# Reading a nanobody interface, change by change

Target, a winged helix-turn-helix transcriptional regulator from Bacteroidota (possibly one domain): MESFIFDHKVYYNPIEFAFAHIGGTWKMPILICLRDSGKRYGELKLAVPRITDKMLYTQLRELEGMGLLTRTVYQEKPPKVEYALTKKGQRALPVIDQLIQYGQELMSEVDLRILSHSELLKK

Starting binder, a 117-residue nanobody: QVQLQESGGGLVQPGGSLRLSCAASGSMLLFVVVGWYRQAPGKQRELVAAIIGDTKTKYADSVKGRFTISRDNAKNTVYLQMNSLKPEDTAVYYCTAINFITEKEYWGQGTQVTVSS

The target site combines helical stretches around Pro29–Cys33 and Asp97–Ser108 with the Ala47–Arg50 and Val110–Ile114 segments. Numbering is sequential along each chain, not an antibody scheme.

All structures and binding effects here are computed, and none has been measured. Each candidate is compared with the working design, the best so far, and its changes carry forward only where stated.

## Candidate 1

True or false: I101T would boost the binder's affinity for the target.

Result: False; predicted affinity goes down. Ile101 in the binder's CDR3 packs against target Pro29 and Ile32. Smaller, polar threonine probably suits this nonpolar patch less well, and the model cannot place the binder reliably.

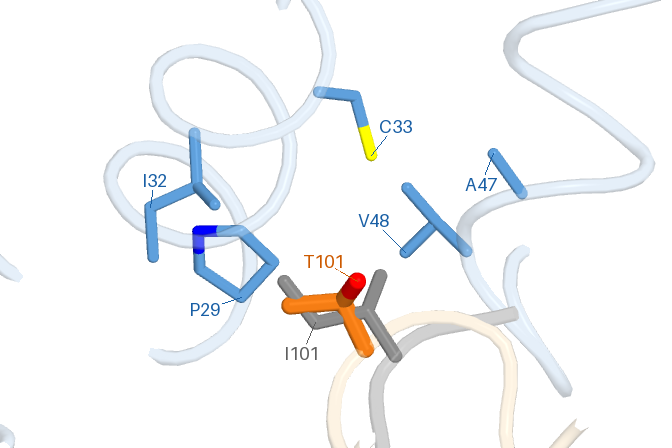
I101T beside target Pro29 and Ile32, with the old side chain gray, the new one orange and target residues blue. Throughout, dashed lines are the polar contacts of just the one model drawn; the discussion ignores those that don't recur across predictions.

## Candidate 2

Might the L29I variant be expected to bind the target more poorly?

Result: Yes, poorer binding is expected. Leu29 in CDR1 rests on target Asp97, and its backbone hydrogen-bonds to target Gln104. Isoleucine yields no dependable complex. It is equally large but branches nearer the backbone, so shape may matter here.

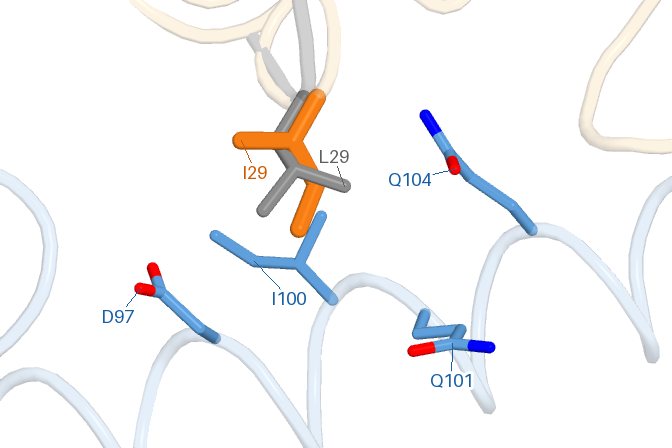
L29I with target Asp97, Ile100, Gln101 and Gln104.

## Candidate 3

Is the D54T variant predicted to bind the target worse?

Result: No, better, and D54T carries forward. Asp54 in CDR2 sits near target Glu105, another negative charge. Neutral threonine gives up a backbone hydrogen bond to target Gln104 but still packs there, and adds a second hydrogen bond to target Ser108. Relief of repulsion plausibly helps.

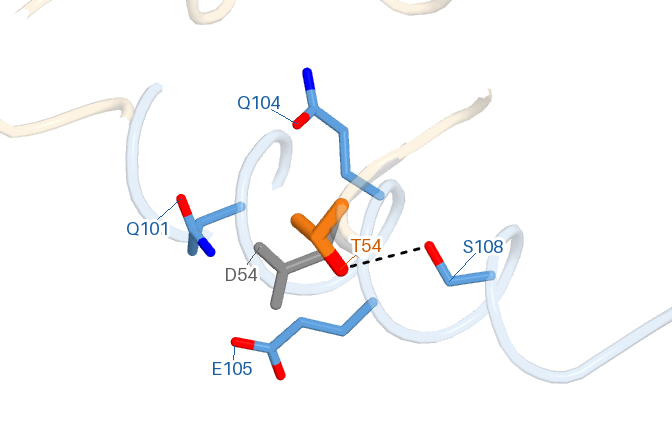
D54T with target Gln104, Glu105 and Ser108.

## Candidate 4

Does V32N + F100S weaken or strengthen the modeled association with the target?

Result: It weakens it greatly. Val32 in CDR1 packs on target Met107, and Phe100 in CDR3 on target Ile100. With both made polar, no clear binding arrangement emerges. Lost hydrophobic packing is a likely cause, though neither change can be singled out.

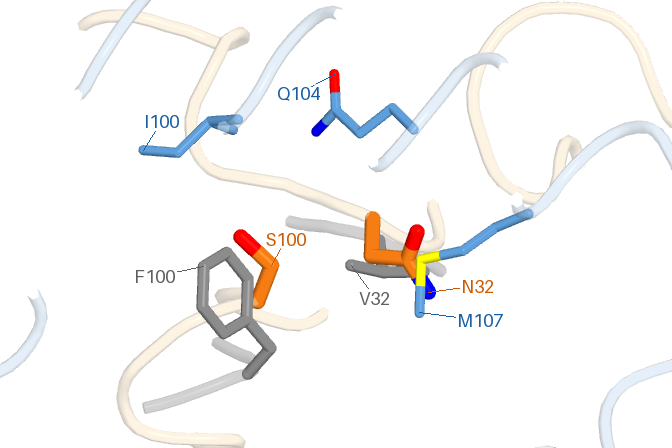
V32N + F100S with target Ile100, Gln104 and Met107.

## Candidate 5

True or false: L30G would raise affinity for the target.

Result: False; computed affinity falls sharply. Leu30 in CDR1 lies against target Ile32, and with glycine the binder's placement becomes uncertain. Glycine removes the side chain and frees the backbone, either of which could unsettle this loop.

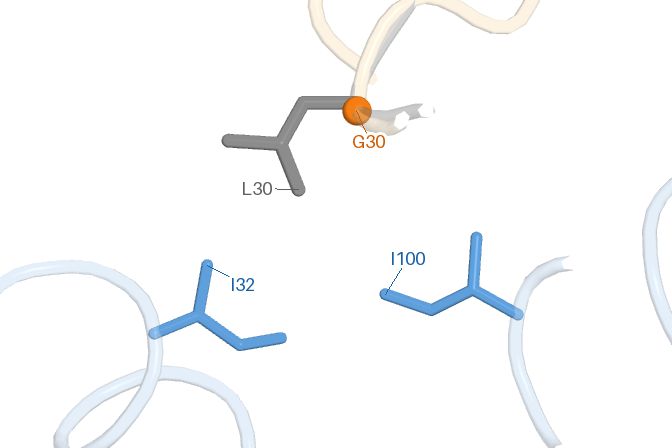
L30G with target Ile32 and Ile100.

## Candidate 6

Might the G53P variant be expected to bind more poorly?

Result: Yes, much poorer binding is expected. Gly53 in CDR2 only grazes target Gln104 and Ser108, yet proline leaves no trustworthy complex. Its rigid ring may distort the neighboring binder backbone, which hydrogen-bonds to target Ser108.

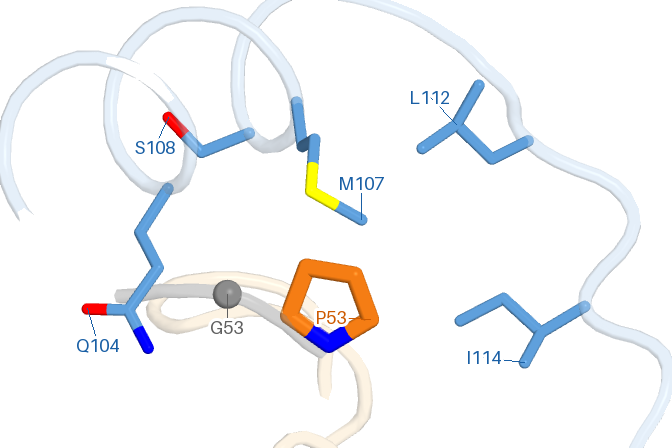
G53P with target Gln104, Met107 and Ser108.

## Candidate 7

Is K58R + I98T going to bind worse in the model?

Result: No, better, and both changes carry forward. In CDR2, Lys58 has no lasting contact, while arginine brushes the target's Leu120–Lys123 tail. In CDR3, threonine gives up Ile98's packing on target Leu120 and Leu121, and binder Leu47 now meets target Leu120. These shifts neither clearly explain the gain nor assign it to one change.

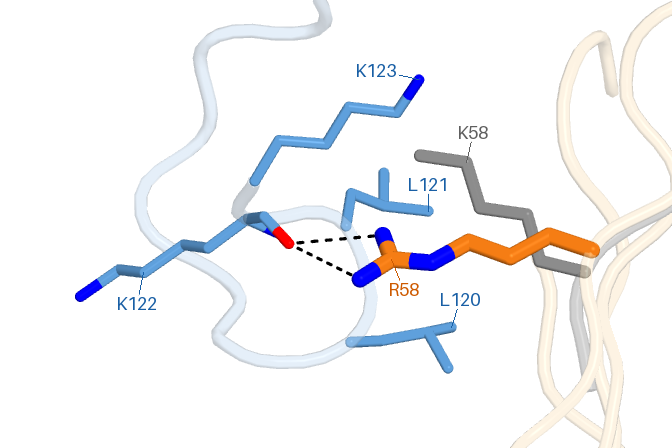
K58R with target Leu120, Leu121, Lys122 and Lys123.

## Candidate 8

Does L30Y + G53K weaken or strengthen the predicted association?

Result: It weakens it severely. A larger aromatic replaces CDR1's Leu30 against target Ile32, and a long, charged side chain replaces CDR2's Gly53 near target Gln104 and Ser108. The model finds no convincing fit; crowding at either position could be responsible.

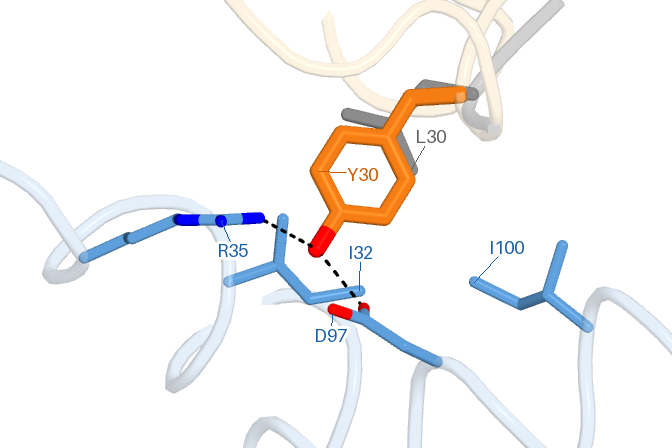
L30Y with target Ile32, Arg35, Asp97 and Ile100.

## Candidate 9

True or false: Y59V would boost affinity for the target.

Result: True, predicted affinity goes up, and Y59V joins the working design. Tyr59 in CDR2 makes no persistent target contact, and the smaller valine just reaches target Leu120. So light a touch hardly explains the improvement.

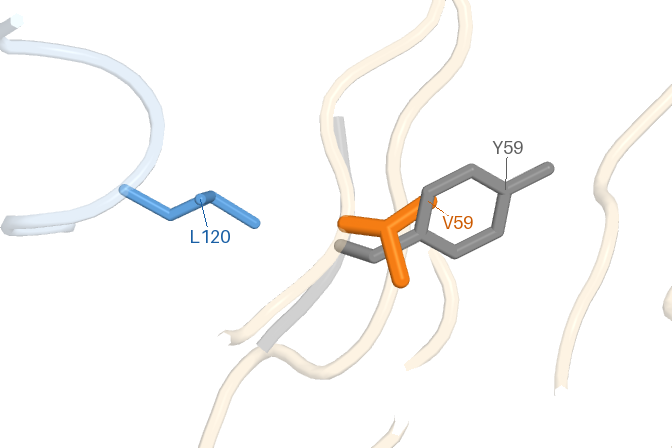
Y59V with target Leu120.

## Candidate 10

Might L30V + E103K be expected to bind more poorly?

Result: Yes, far poorer binding is expected. Glu103 in CDR3 packs on target Pro49 and Arg50 and forms a salt bridge with the arginine. Lysine reverses the charge and keeps only a faint touch on that proline. Valine in CDR1 also loosens Leu30's contact with target Ile32, so both changes may contribute.

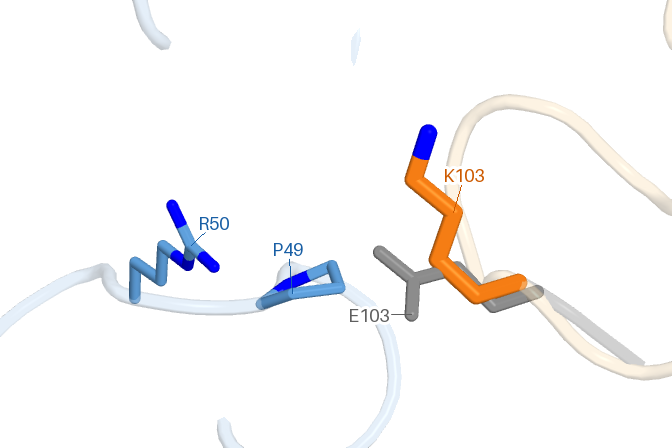
E103K with target Pro49 and Arg50.

## Candidate 11

Is the T102Y variant predicted to bind worse?

Result: Yes, much worse. Like Thr102, tyrosine packs on target Ala47 from CDR3, and binder Ile52 and Ile101 even gain contacts. However, framework Asn73 loses hydrogen bonds to target Gln101 and Gln104, and binder Glu103 stops packing on target Arg50. The bulky ring may shift the whole binder.

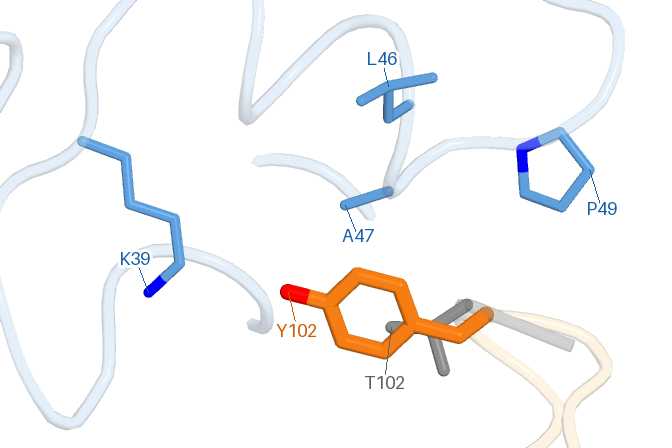
T102Y with target Leu46, Ala47 and Pro49.

## Candidate 12

Does L29F weaken or strengthen the computed association?

Result: It weakens it substantially. In CDR1, Leu29 now packs on target Asp97, Ile100 and Gln101. Phenylalanine loses the first of these but keeps the backbone hydrogen bond to target Gln104, and binder Phe31 adds another. The flat ring presumably fits less well than leucine.

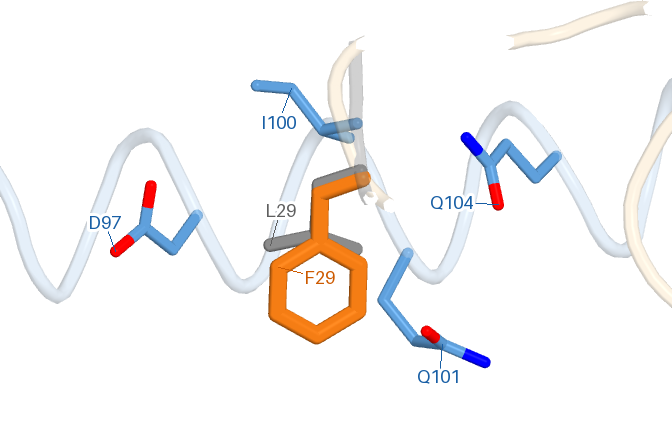
L29F with target Asp97, Ile100, Gln101 and Gln104.

## Candidate 13

True or false: F100W would increase affinity for the target.

Result: True, modeled affinity rises, and F100W is kept. Phe100 in CDR3 packs on target Ile100, while tryptophan spans target Ile32 as well, probably covering the nonpolar surface better. Binder Phe31 gains a backbone hydrogen bond to target Gln104, and binder Val33 meets target Ile114. Binder Leu30 loses its packing on target Ile32, and binder Arg58 a hydrogen bond to target Leu112's backbone.

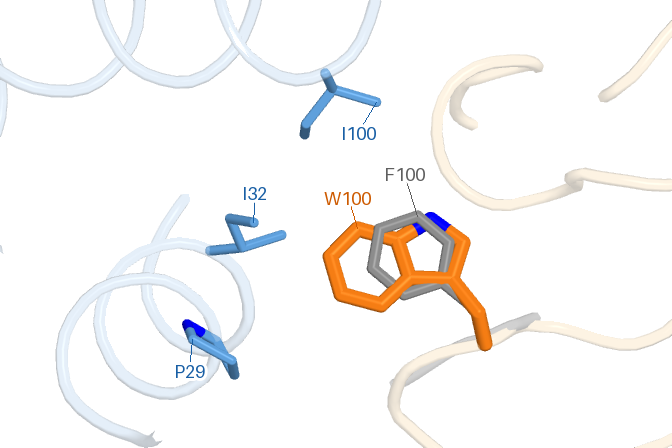
F100W with target Pro29, Ile32 and Ile100.

## Candidate 14

Might the I52E variant be expected to bind more poorly?

Result: Yes, far poorer binding is expected. Glutamate keeps Ile52's contacts from CDR2: packing on target Ile114 and a backbone hydrogen bond to target Ser108. Holding a charge against that nonpolar isoleucine is probably costly. Framework Arg71 also loses its hydrogen bond to target Gln104.

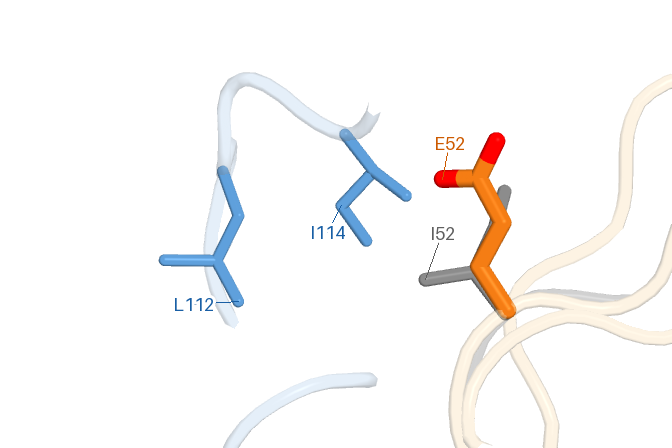
I52E with target Leu112 and Ile114.

## Candidate 15

Is the L30A variant going to bind worse in the model?

Result: No, about equally, so Leu30 stays. This CDR1 residue now only skims target Ile32, and alanine makes no stable contact. With binder Trp100 covering that isoleucine, leucine may be dispensable. The earlier glycine differed both in flexibility and in lacking Trp100.

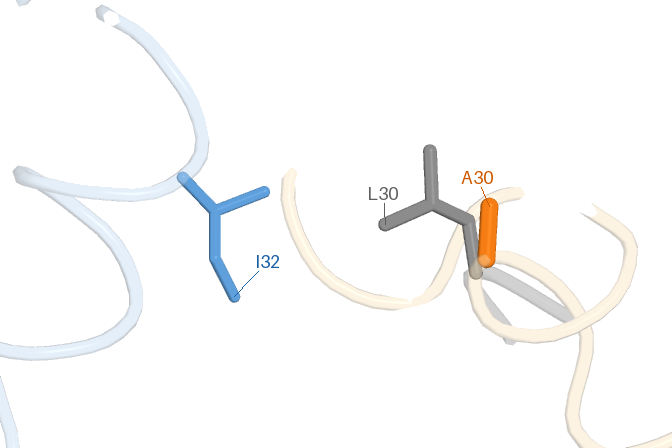
L30A with target Ile32.

## Candidate 16

Does M28Y weaken or strengthen the predicted association?

Result: It weakens it. Met28 in CDR1 has marginal contact with target Gln104, and the tyrosine's backbone hydrogen-bonds there. But three hydrogen bonds disappear: binder Lys56 to target Ser108, binder Arg71 to target Gln104, and binder Asn73 to target Gln101. These losses seem to outweigh the gain.

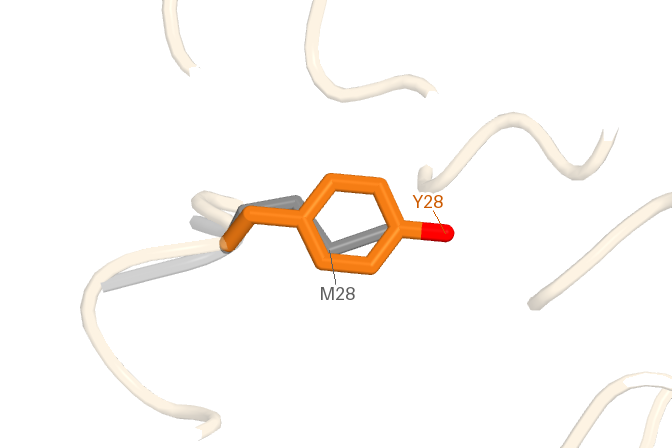
M28Y, with no target residue close enough to be drawn.

## Candidate 17

True or false: L29F would boost affinity with binder Trp100 in place.

Result: False; predicted affinity goes down. This time the CDR1 phenylalanine keeps all of Leu29's contacts, including target Asp97, while binder Arg71 loses its hydrogen bond to target Gln104. Loss of the Asp97 contact therefore cannot explain both phenylalanine results; leucine's shape seems preferred.

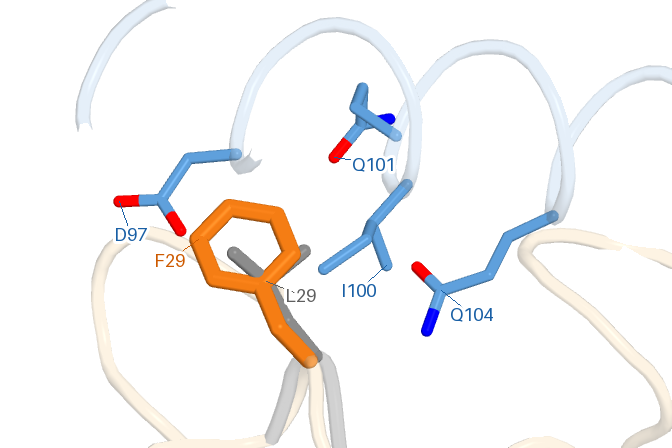
L29F with target Asp97, Ile100, Gln101 and Gln104.

## Candidate 18

Might V32L + T102G be expected to bind more poorly?

Result: Yes, much poorer binding is expected. Val32 in CDR1 meets target Met107, and Thr102 in CDR3 meets target Ala47. The variant has no well-defined bound position. Leucine might crowd the first contact or glycine might remove the second; the effects cannot be separated.

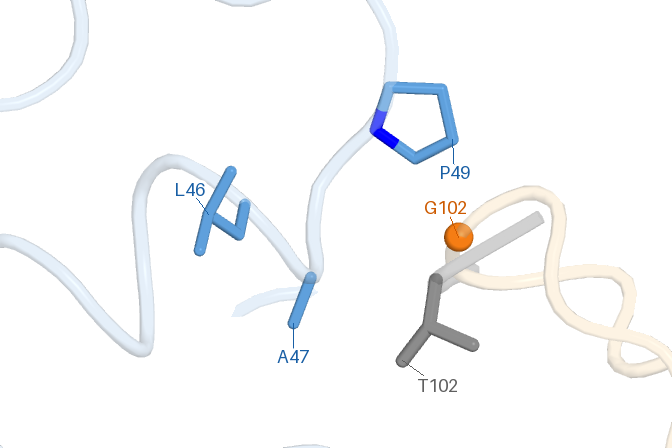
T102G with target Leu46, Ala47 and Pro49.

## Candidate 19

Is L30I + E105I predicted to bind worse?

Result: Yes, far worse. In CDR1, Ile30 loses leucine's faint contact with target Ile32. In CDR3, Ile105 grazes target His117 and Ser118, where glutamate had no regular partner. Binder Val33 trades target Ile114 for Leu120, and binder Tyr37 hydrogen-bonds to the tail's backbone. Binder Thr54 and Lys56 lose contacts with target Glu105 and Ser108, respectively. Tail contacts seem a poor exchange, whichever change drives it.

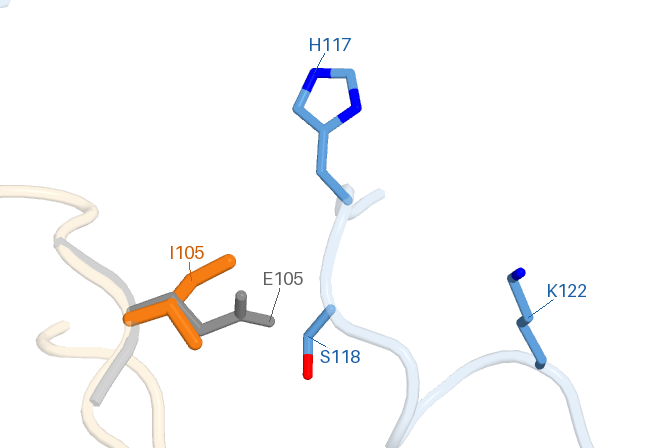
E105I with target His117, Ser118 and Lys122.

## What this target wants

The best design is candidate 13, carrying D54T + K58R + Y59V + I98T + F100W. It is predicted to bind far better than the starting nanobody, through a confidently modeled interface.

Final sequence: QVQLQESGGGLVQPGGSLRLSCAASGSMLLFVVVGWYRQAPGKQRELVAAIIGTTKTRVADSVKGRFTISRDNAKNTVYLQMNSLKPEDTAVYYCTATNWITEKEYWGQGTQVTVSS

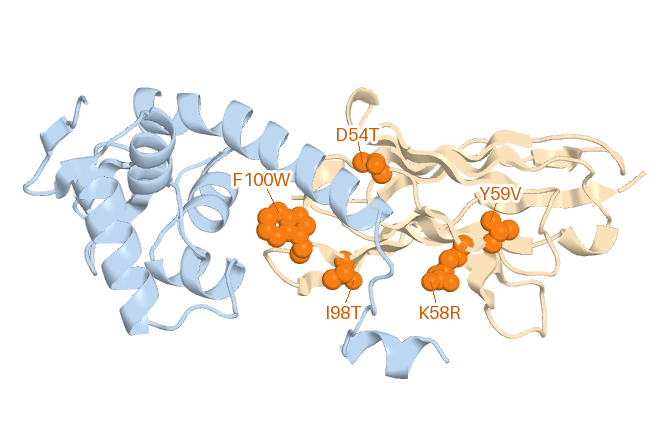
The final complex, with the target pale blue, the binder pale orange and side chains that differ from the start as orange spheres.

The predictions favor well-fitted nonpolar side chains on the binder: Trp100 and Ile101 over target Pro29, Ile32 and Ile100, Leu29 against the target's Asp97–Gln101 stretch, and Ile52 on target Ile114. Binder Val32 and Thr102 supply compact contacts with target Met107 and Ala47, although Val32 is never changed alone.

Around this packing, they favor neutral Thr54 near target Glu105 and salt bridges from binder Glu103 and Lys56 to target Arg50 and Asp111. The CDR2 backbone hydrogen-bonds to target Ser108, while the CDR1 backbone and framework Arg71 and Asn73 engage target Gln104.

On the binder, they disfavor threonine at 101, a negative charge at 52 or 54, proline at 53, isoleucine or phenylalanine at 29, and tyrosine at 28 or 102. Position 30 tolerates alanine alongside Trp100. New contacts are a poor bargain in these models when they cost the hydrogen bonds to target Gln101, Gln104 and Ser108.